Substitutions in a nanobody against a Methanobacteriaceae ABM domain-containing protein

The target was an ABM domain-containing protein from Methanobacteriaceae: MIIVNATITAKPGKRDELISKSQDLIKATRLEPGCISYNLYASTEDEDALVMIEQWENKEVLDTHMQTEHFKAFGVAIGDILAEELGIDLYSAEKV

The starting nanobody, numbered sequentially along its chain, was: DVQLVESGGGLVQPGGSLRLSCAYSGSISYFYPIDWYRQAPGKERELVAGIRREYFDGADSTNYADSVKGRFTISRDSAKNTVYLQMNSLKPEDTAVYYCNARRLSGFKKYEYWGQGTQVTVSS

In silico complex, binder last:
């Protein structure tokens, strides 16, 4: 199983716009073969901080996800509202 | 948790070539930016070249210091967890310890990792 933590810092005042623009991505991604979970979270302490927490069956399905139109469209849609680059962490993991 | 190990340094004549390797391990992924820095005696570390995987388009993006453009090439072999610096047309001013560096944002904390360095000596 692959776990992805994608940390997102929105520009001031752009958090709700980022959340809104992520909805089509989230819905389409959850329908992809090998997507175990795909959820966006907002920080309770930093109004500009969010994280996408993702679980994928393997690296191959994650690589396929990053080639989809809905993934690329999201990248274009949020480019102007990010304060900094995404923090992307991948883990190979098993449930205990 | 992240380890960077440089290799491939050595002594070479002006005009010669070397290929440096930076092997990375631990929780690092190829989405982390990986940079080469160098430090000559009595000077500060300077950025030489960098590579990152562009998250939304899946392509590698590269950048170079002006002093090395056209002579040095950075590349990545993700299957081997290794970043390479191909150094061609080497000059005496390229003599330095070369360091591999990775920076990432994880859990909204900034992390920085350095290798131990590999010596490159260009001597006539």
């Amino acid at each position: 199983m692959i776990i992805v933590n994608a940390t997102i810092t929105a520009k001031p005042g752009k958090r709700d716009e980022l959340i809104s623009k992520s909805q089509d991505l989230i819905k389409a991604t959850r329908l992809e073969p090998g997507c175990i979970s795909y959820n966006l979270y907002a920080s309770t302490e930093d109004e500009d901080a969010l994280v996408m927490i993702e679980q994928w069956e393997n690296k191959e399905v994650l690589d396929t996800h990053m080639q989809t139109e809905h993934f690329k469209a999201f990248g274009v849609a949020i480019g102007d509202i990010l304060a900094e680059e995404l923090g992307i962490d991948l883990y190979s993991a098993e449930k205990v | 948790d992240v380890q960077l190990v440089e290799s491939g340094g050595g002594l070479v004549q002006p005009g010669g070539s070397l290929r440096l390797s930076c092997a990375y391990s631990g929780s690092i992924s190829y989405f982390y930016p990986i940079d080469w820095y160098r430090q000559a005696p009595g000077k500060e570390r300077e950025l030489v070249a960098g590579i990152r995987r562009e998250y939304f388009d899946g392509a590698d993006s590269t950048n170079y210091a002006d002093s090395v453009k056209g002579r040095f090439t950075i590349s990545r072999d993700s299957a081997k967890n290794t970043v390479y610096l191909q150094m061609n047309s080497l000059k005496p001013e390229d003599t330095a310890v070369y360091y591999c560096n990775a920076r990432r944002l994880s859990g909204f904390k900034k992390y920085e990792y350095w290798g131990q360095g590999t010596q490159v000596t260009v001597s006539s």

All structures and binding effects described here were predicted by computation, and none was measured in a laboratory.

The first mutant was Y32N+F56H. The binder's Tyr32, in CDR1, had hydrogen-bonded to target Asp89, while Phe56, in CDR2, had nestled among target Phe71, Phe74, Gly75, Ile78 and Leu86. The calculation disfavored the pair, and the starting sequence remained the best design so far. The mutant could not be placed reliably on the target. Histidine is smaller and more polar than phenylalanine and may have suited that greasy, mostly helical patch poorly, although the change at position 32 could also have contributed.

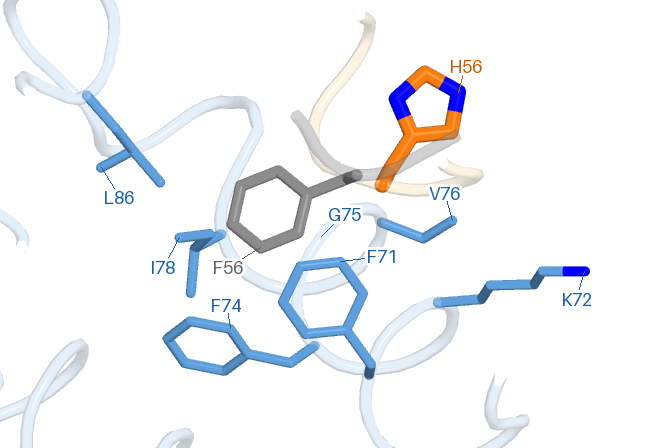
F56H with the old side chain in gray, the new one in orange, and target residues including Phe71, Phe74, Ile78 and Leu86 in blue. In every panel, a dashed line is a polar contact in that particular model; the text goes by what most predictions agree on, which may be fewer bonds.

Y55G+F56L replaced two neighboring CDR2 rings, Phe56 and Tyr55, the latter of which had lain against target Met66, Phe71, Leu86 and Ile88. This was predicted to be harmful, and again no dependable pose emerged. Glycine has no side chain and leucine covers less area than a phenyl ring, so the loop had probably lost too much nonpolar surface.

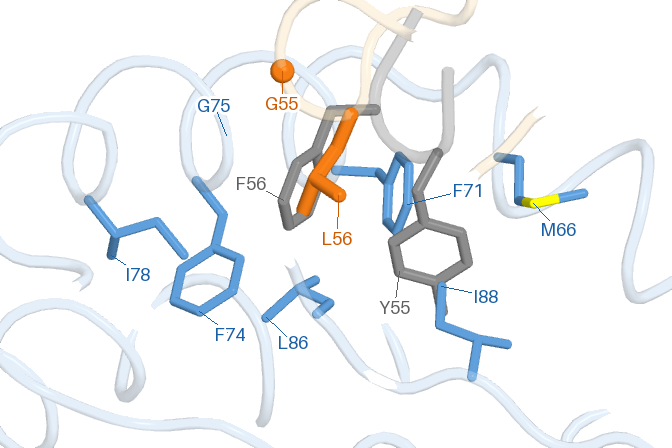
Y55G+F56L beside target Met66, Phe71, Phe74, Ile78, Leu86 and Ile88.

In CDR3, L105R altered a leucine that had rested on target Gly87. It was predicted to be harmless but offered no gain, and was not kept. The arginine still reached Gly87 and added a salt bridge to target Glu84 and a hydrogen bond to Thr9, while the binder's Phe108 lost touch with target Leu50. Polar bonds at a protein surface compete with water, which may be why they brought so little.

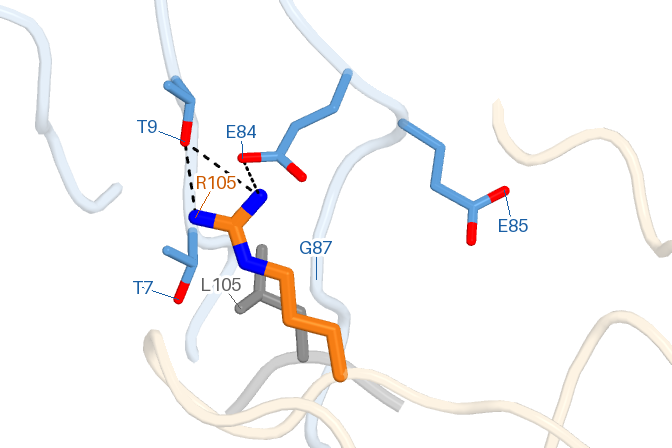
L105R near target Thr7, Thr9, Glu84, Glu85 and Gly87.

Y32F+S106T changed two binder residues that had each hydrogen-bonded to target Asp89. The calculation neither favored nor disfavored it. Thr106 retained a hydroxyl and its bond, whereas Phe32 only brushed target Ile88 and Asp89. The tyrosine's hydrogen bond therefore appeared dispensable, at least with position 106 still engaged.

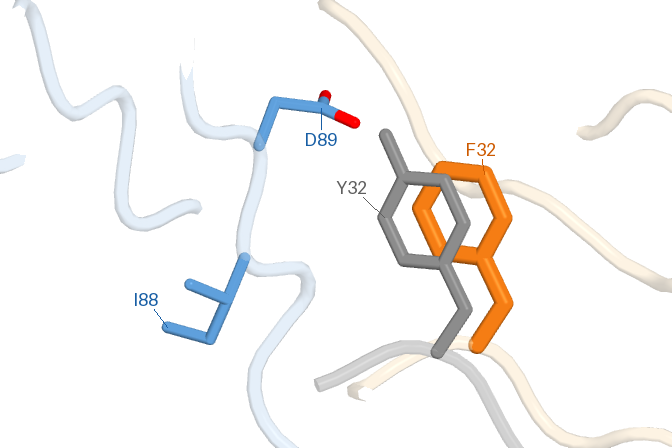
Y32F next to target Ile88 and Asp89.

L105Y put an aromatic ring in place of the leucine over target Gly87. The predicted effect was neutral. Tyr105 leaned on target Glu85 instead, and the binder's Phe108 again came away from target Leu50. With quite different side chains faring alike, position 105 looked permissive.

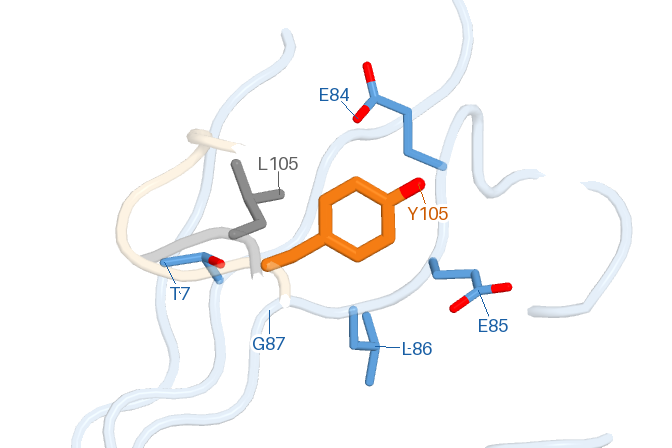
L105Y by target Thr7 and the stretch from Glu84 to Gly87.

With R52I, CDR2 gave up an arginine that had formed a salt bridge with target Glu85. This too was predicted to be harmless, without improving on the starting design. The isoleucine hardly reached Glu85, suggesting that the charge pair on this target loop had contributed little net binding in the model.

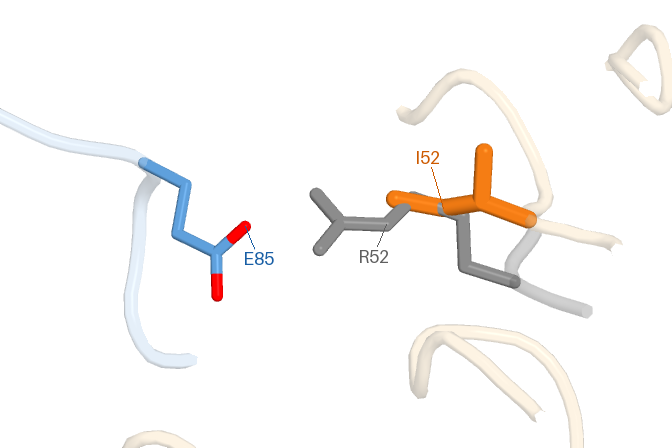
R52I opposite target Glu85.

Y32R+F56S exchanged the tyrosine bonded to target Asp89 and the phenylalanine in the patch around target Phe71 and Phe74. It was disfavored by the calculation, which found no convincing binding arrangement. Arginine might in principle have paired with Asp89, but a small, polar serine could hardly have filled the space left by the ring. Phe56 had now been replaced in all three disfavored mutants, though never alone.

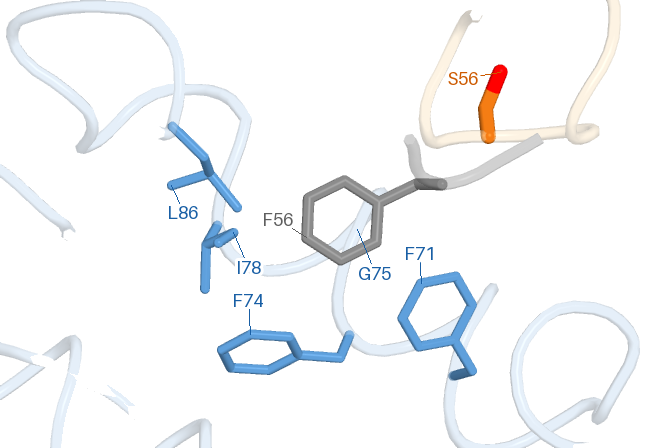
F56S, laid onto the earlier design's pose, with target Phe71, Phe74, Gly75, Ile78 and Leu86.

R52K+G58Q made two changes in CDR2, where Arg52 had paired with target Glu85 and Gly58 had made no lasting contact. The calculation favored this mutant, which became the best design so far and the basis for the next mutants. Lys52 preserved the salt bridge and also lay against Glu85, Gln58 reached target Met66, and the binder's Leu105 gained contact with target Glu84. Since isoleucine at 52 had made little difference, the added packing at 58 was a plausible source of the gain, but neither substitution was tested separately.

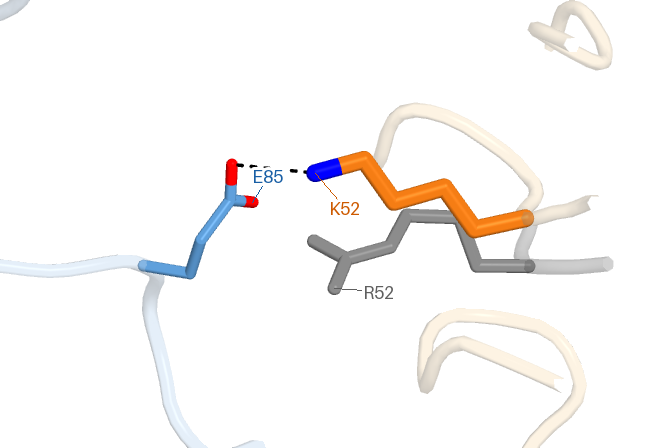
R52K facing target Glu85.

L105K+G107D followed in CDR3. Leu105 now sat against target Glu84 and Gly87, and Gly107 only grazed Thr7 and Asp89. The calculation was indifferent to the pair, and it was set aside. Lys105 kept the leucine's contacts, formed a salt bridge with Glu84, and hydrogen-bonded to target Thr9 and the backbone of Glu85. Asp107 stayed as peripheral as the glycine had been. As with arginine at 105, the cost of shedding water may have offset the new bonds.

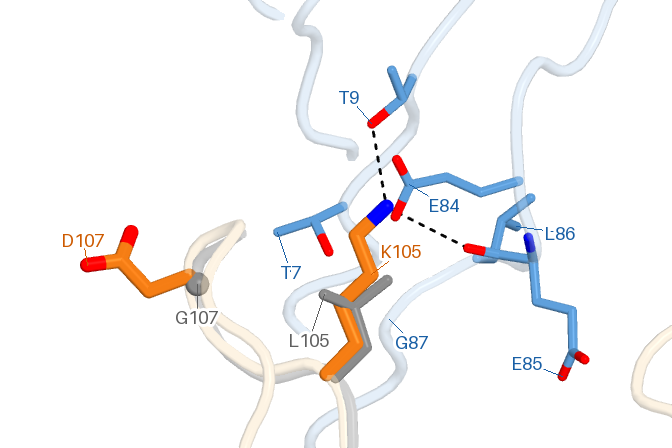
L105K+G107D near target Thr7, Thr9 and Glu84 through Gly87.

Y32N+L105K combined the same lysine substitution with replacement of Tyr32, which in the best design so far hydrogen-bonded to the backbone of target Ile88. It was predicted to be harmless, with no advantage. Asn32 made only a glancing contact with Ile88, Lys105 again bonded to target Glu84 and Thr9, and the binder's Phe31 picked up target Leu90. Tolerance of Asn32 here pointed to His56 as the likelier problem in the first mutant.

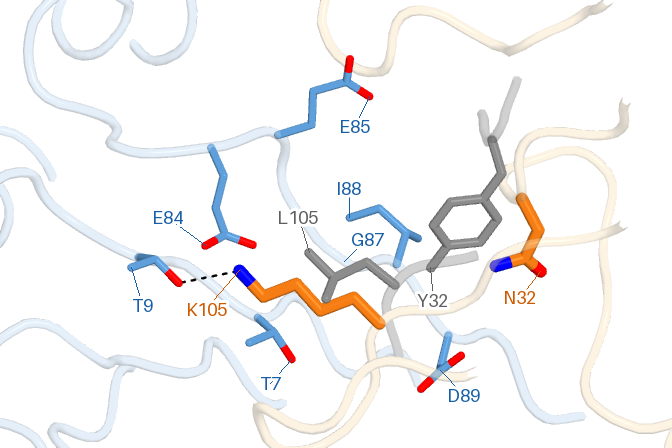
Y32N+L105K with target Thr7, Thr9, Glu84, Glu85, Gly87, Ile88 and Asp89.

In F31Y+L105K, the residues replaced were the CDR1 phenylalanine resting on target Ile88 and the leucine on target Glu84 and Gly87. The prediction was again essentially unchanged. Tyr31 held on to Ile88, Lys105 paired with Glu84 and the Glu85 backbone, and the backbone of the binder's Gly107 bonded to target Asp89. Three mutants carrying Lys105 had now made its salt bridge without any predicted benefit.

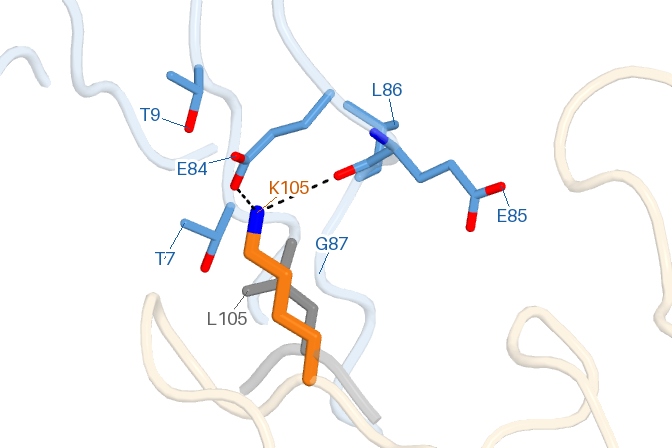
L105K alongside target Thr7, Thr9 and Glu84 through Gly87.

S106T+G107P altered the serine bonded to target Asp89 and the adjacent glycine, which had lightly touched Thr7 and Asp89. It came out neutral in the calculation, although the contacts shifted considerably. Thr106 lost the hydrogen bond, Pro107 met target Val51, and the binder's Arg104 bonded to target Tyr91. Meanwhile the binder's Phe108 left target Thr7 and Ala49, and Tyr32 let go of the Ile88 backbone. Proline restricts the backbone and may have reshaped CDR3, with gains and losses roughly cancelling.

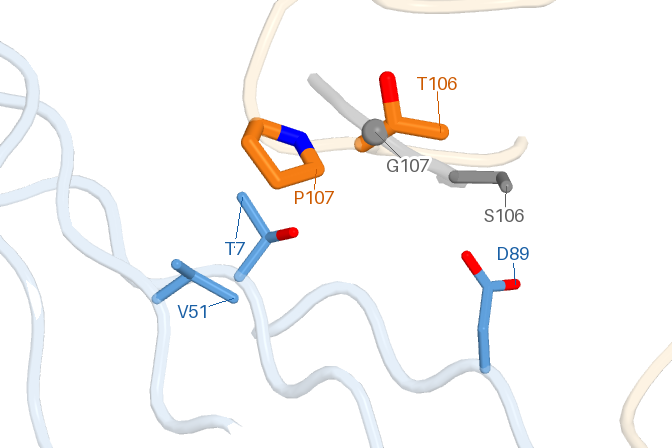
S106T+G107P near target Thr7, Val51 and Asp89.

Y32I+F56Y removed the side chain bonded to the backbone of target Ile88 and added a hydroxyl to the ring lodged among target Phe71, Phe74, Gly75, Ile78 and Leu86. The pair was predicted to be harmful and was dropped. Tyr56 abandoned all five partners for target Val76, Ile32 had no stable contact, and the binder's Leu105 lost target Glu84. The nonpolar patch may have been unable to accommodate even a hydroxyl, though a share of the effect could have belonged to Ile32.

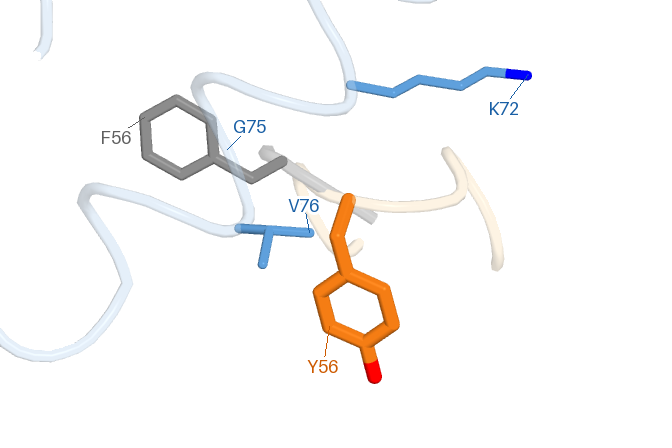
F56Y, with the old binder laid onto the new pose, beside target Lys72, Gly75 and Val76.

S29N+Y32N changed two CDR1 residues near target Ile88: Ser29 had only skimmed it, and Tyr32 had bonded to its backbone. This mutant was predicted to be helpful and took over as the best design so far. Asn29 now made the hydrogen bond to the Ile88 backbone, Asn32 had no persistent contact, and the binder's Leu105 gained target Thr7. An asparagine amide is well suited to pairing with the exposed backbone of a strand. Asn32 had brought no gain in an earlier pairing, so Asn29 was the likelier contributor, although it was not tested alone.

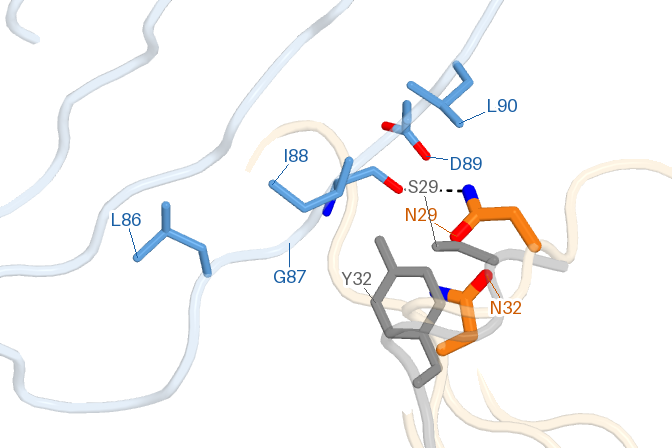
S29N+Y32N along target Leu86, Gly87, Ile88, Asp89 and Leu90.

F31Y was then tried by itself, at a phenylalanine that in this design touched target Met66 and Ile88. The calculation rated it harmless but no better, so Phe31 stayed. The tyrosine kept Ile88 and traded Met66 for target Leu90, apparently an even exchange of nonpolar partners.

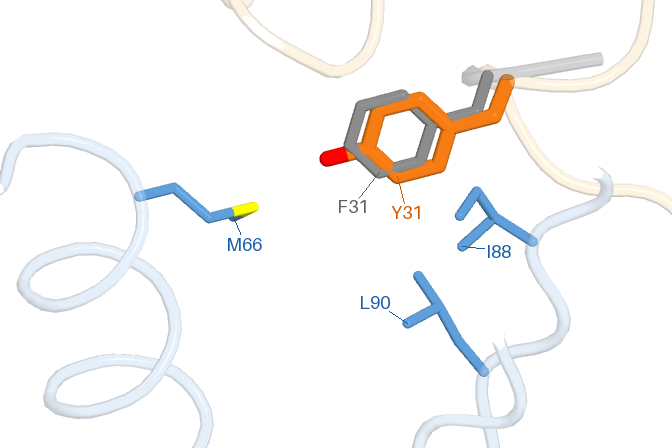
F31Y among target Met66, Ile88 and Leu90.

R104I replaced a CDR3 arginine that had formed a salt bridge with target Asp89. It was favored by the calculation and was carried forward as the best design so far. Ile104 made no consistent contact with the target, and the binder's Leu105 lost target Thr7, so the contacts did not explain the gain. A branched, less flexible side chain might have steadied the loop, but that remained conjecture.

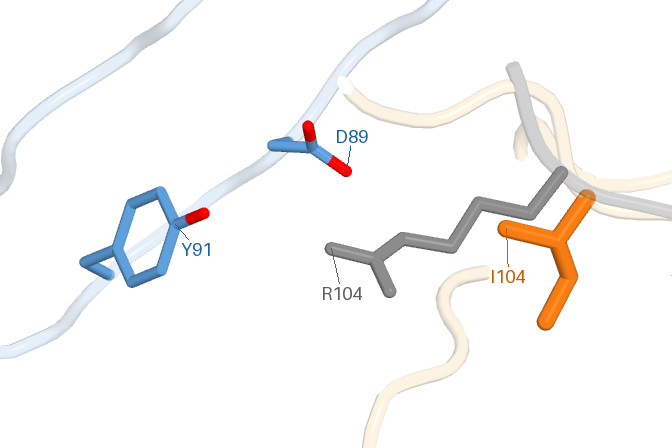
R104I near target Asp89 and Tyr91.

N29Y+Y55L substituted the asparagine bonded to the backbone of target Ile88 and the tyrosine covering target Met66, Phe71, Leu86 and Ile88. The calculation disfavored it, and it was not adopted. Tyr29 moved to target Leu90, lying against it and bonding to its backbone, while the binder's Phe31 also reached Leu90 and the Gly107 backbone bonded to target Asp89. However, Leu55 no longer touched Met66, and the binder's Phe56 lost target Ile78. Thinner packing by CDR2, the loss of the Ile88 hydrogen bond, or both may have outweighed the additions.

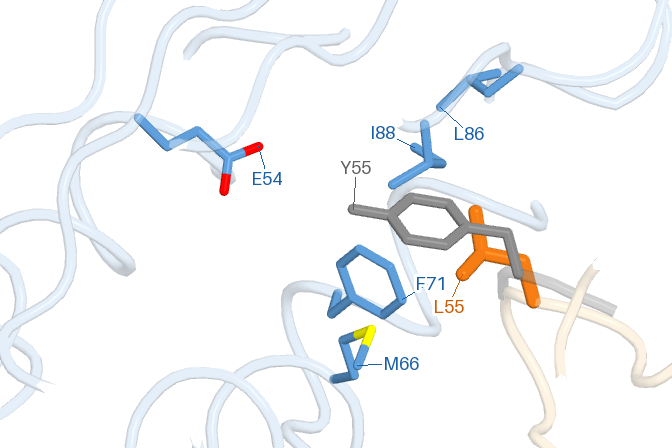
Y55L with target Glu54, Met66, Phe71, Leu86 and Ile88.

The best design overall carried S29N+Y32N+R52K+G58Q+R104I. The calculation favored it over the starting nanobody by a wide margin, with moderate confidence in the modelled interface. Its sequence was: DVQLVESGGGLVQPGGSLRLSCAYSGSINYFNPIDWYRQAPGKERELVAGIKREYFDQADSTNYADSVKGRFTISRDSAKNTVYLQMNSLKPEDTAVYYCNARILSGFKKYEYWGQGTQVTVSS

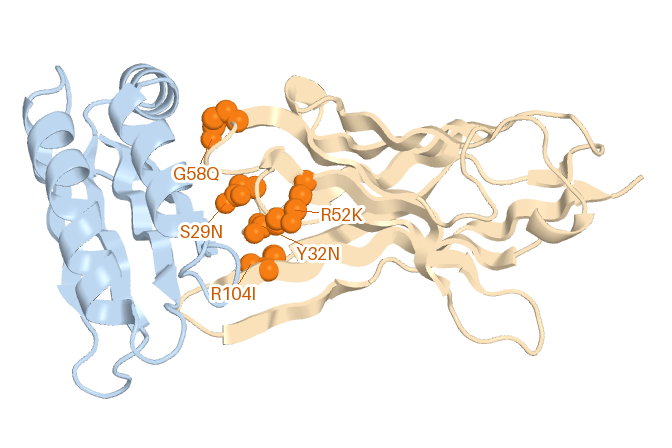
The final complex, with the target in pale blue, the binder in pale orange and the side chains that differ from the start as orange spheres.

Taken together, the predictions favored a binder that covered the target's nonpolar patch with two CDR2 rings: Phe56 against target Phe71, Phe74, Gly75, Ile78 and Leu86, and Tyr55 against Met66, Phe71, Leu86 and Ile88. Every mutant that altered either ring was disfavored, although each contained two substitutions. Beside them, the favored design had Gln58 on target Met66 and Lys52 paired with Glu85. Along the target's strands it had a small amide at 29 bonded to the Ile88 backbone, an aromatic ring at 31 on Ile88, a hydroxyl at 106 bonded to Asp89, and Phe108 on Thr7, Ala49 and Leu50. The binder's Tyr30 also hydrogen-bonded to target Lys59, and Lys110 paired with Glu84, but positions 30, 108 and 110 were never varied.

The predictions left latitude at binder positions 32 and 105 and preferred isoleucine to arginine at 104. They gave little reason to pursue salt bridges with the target's acidic residues, since adding one at 105 brought no gain and removing those at 52 and 104 did no predicted harm. The changes they most consistently argued against were shrinking the rings at 55 and 56 and making position 56 more polar.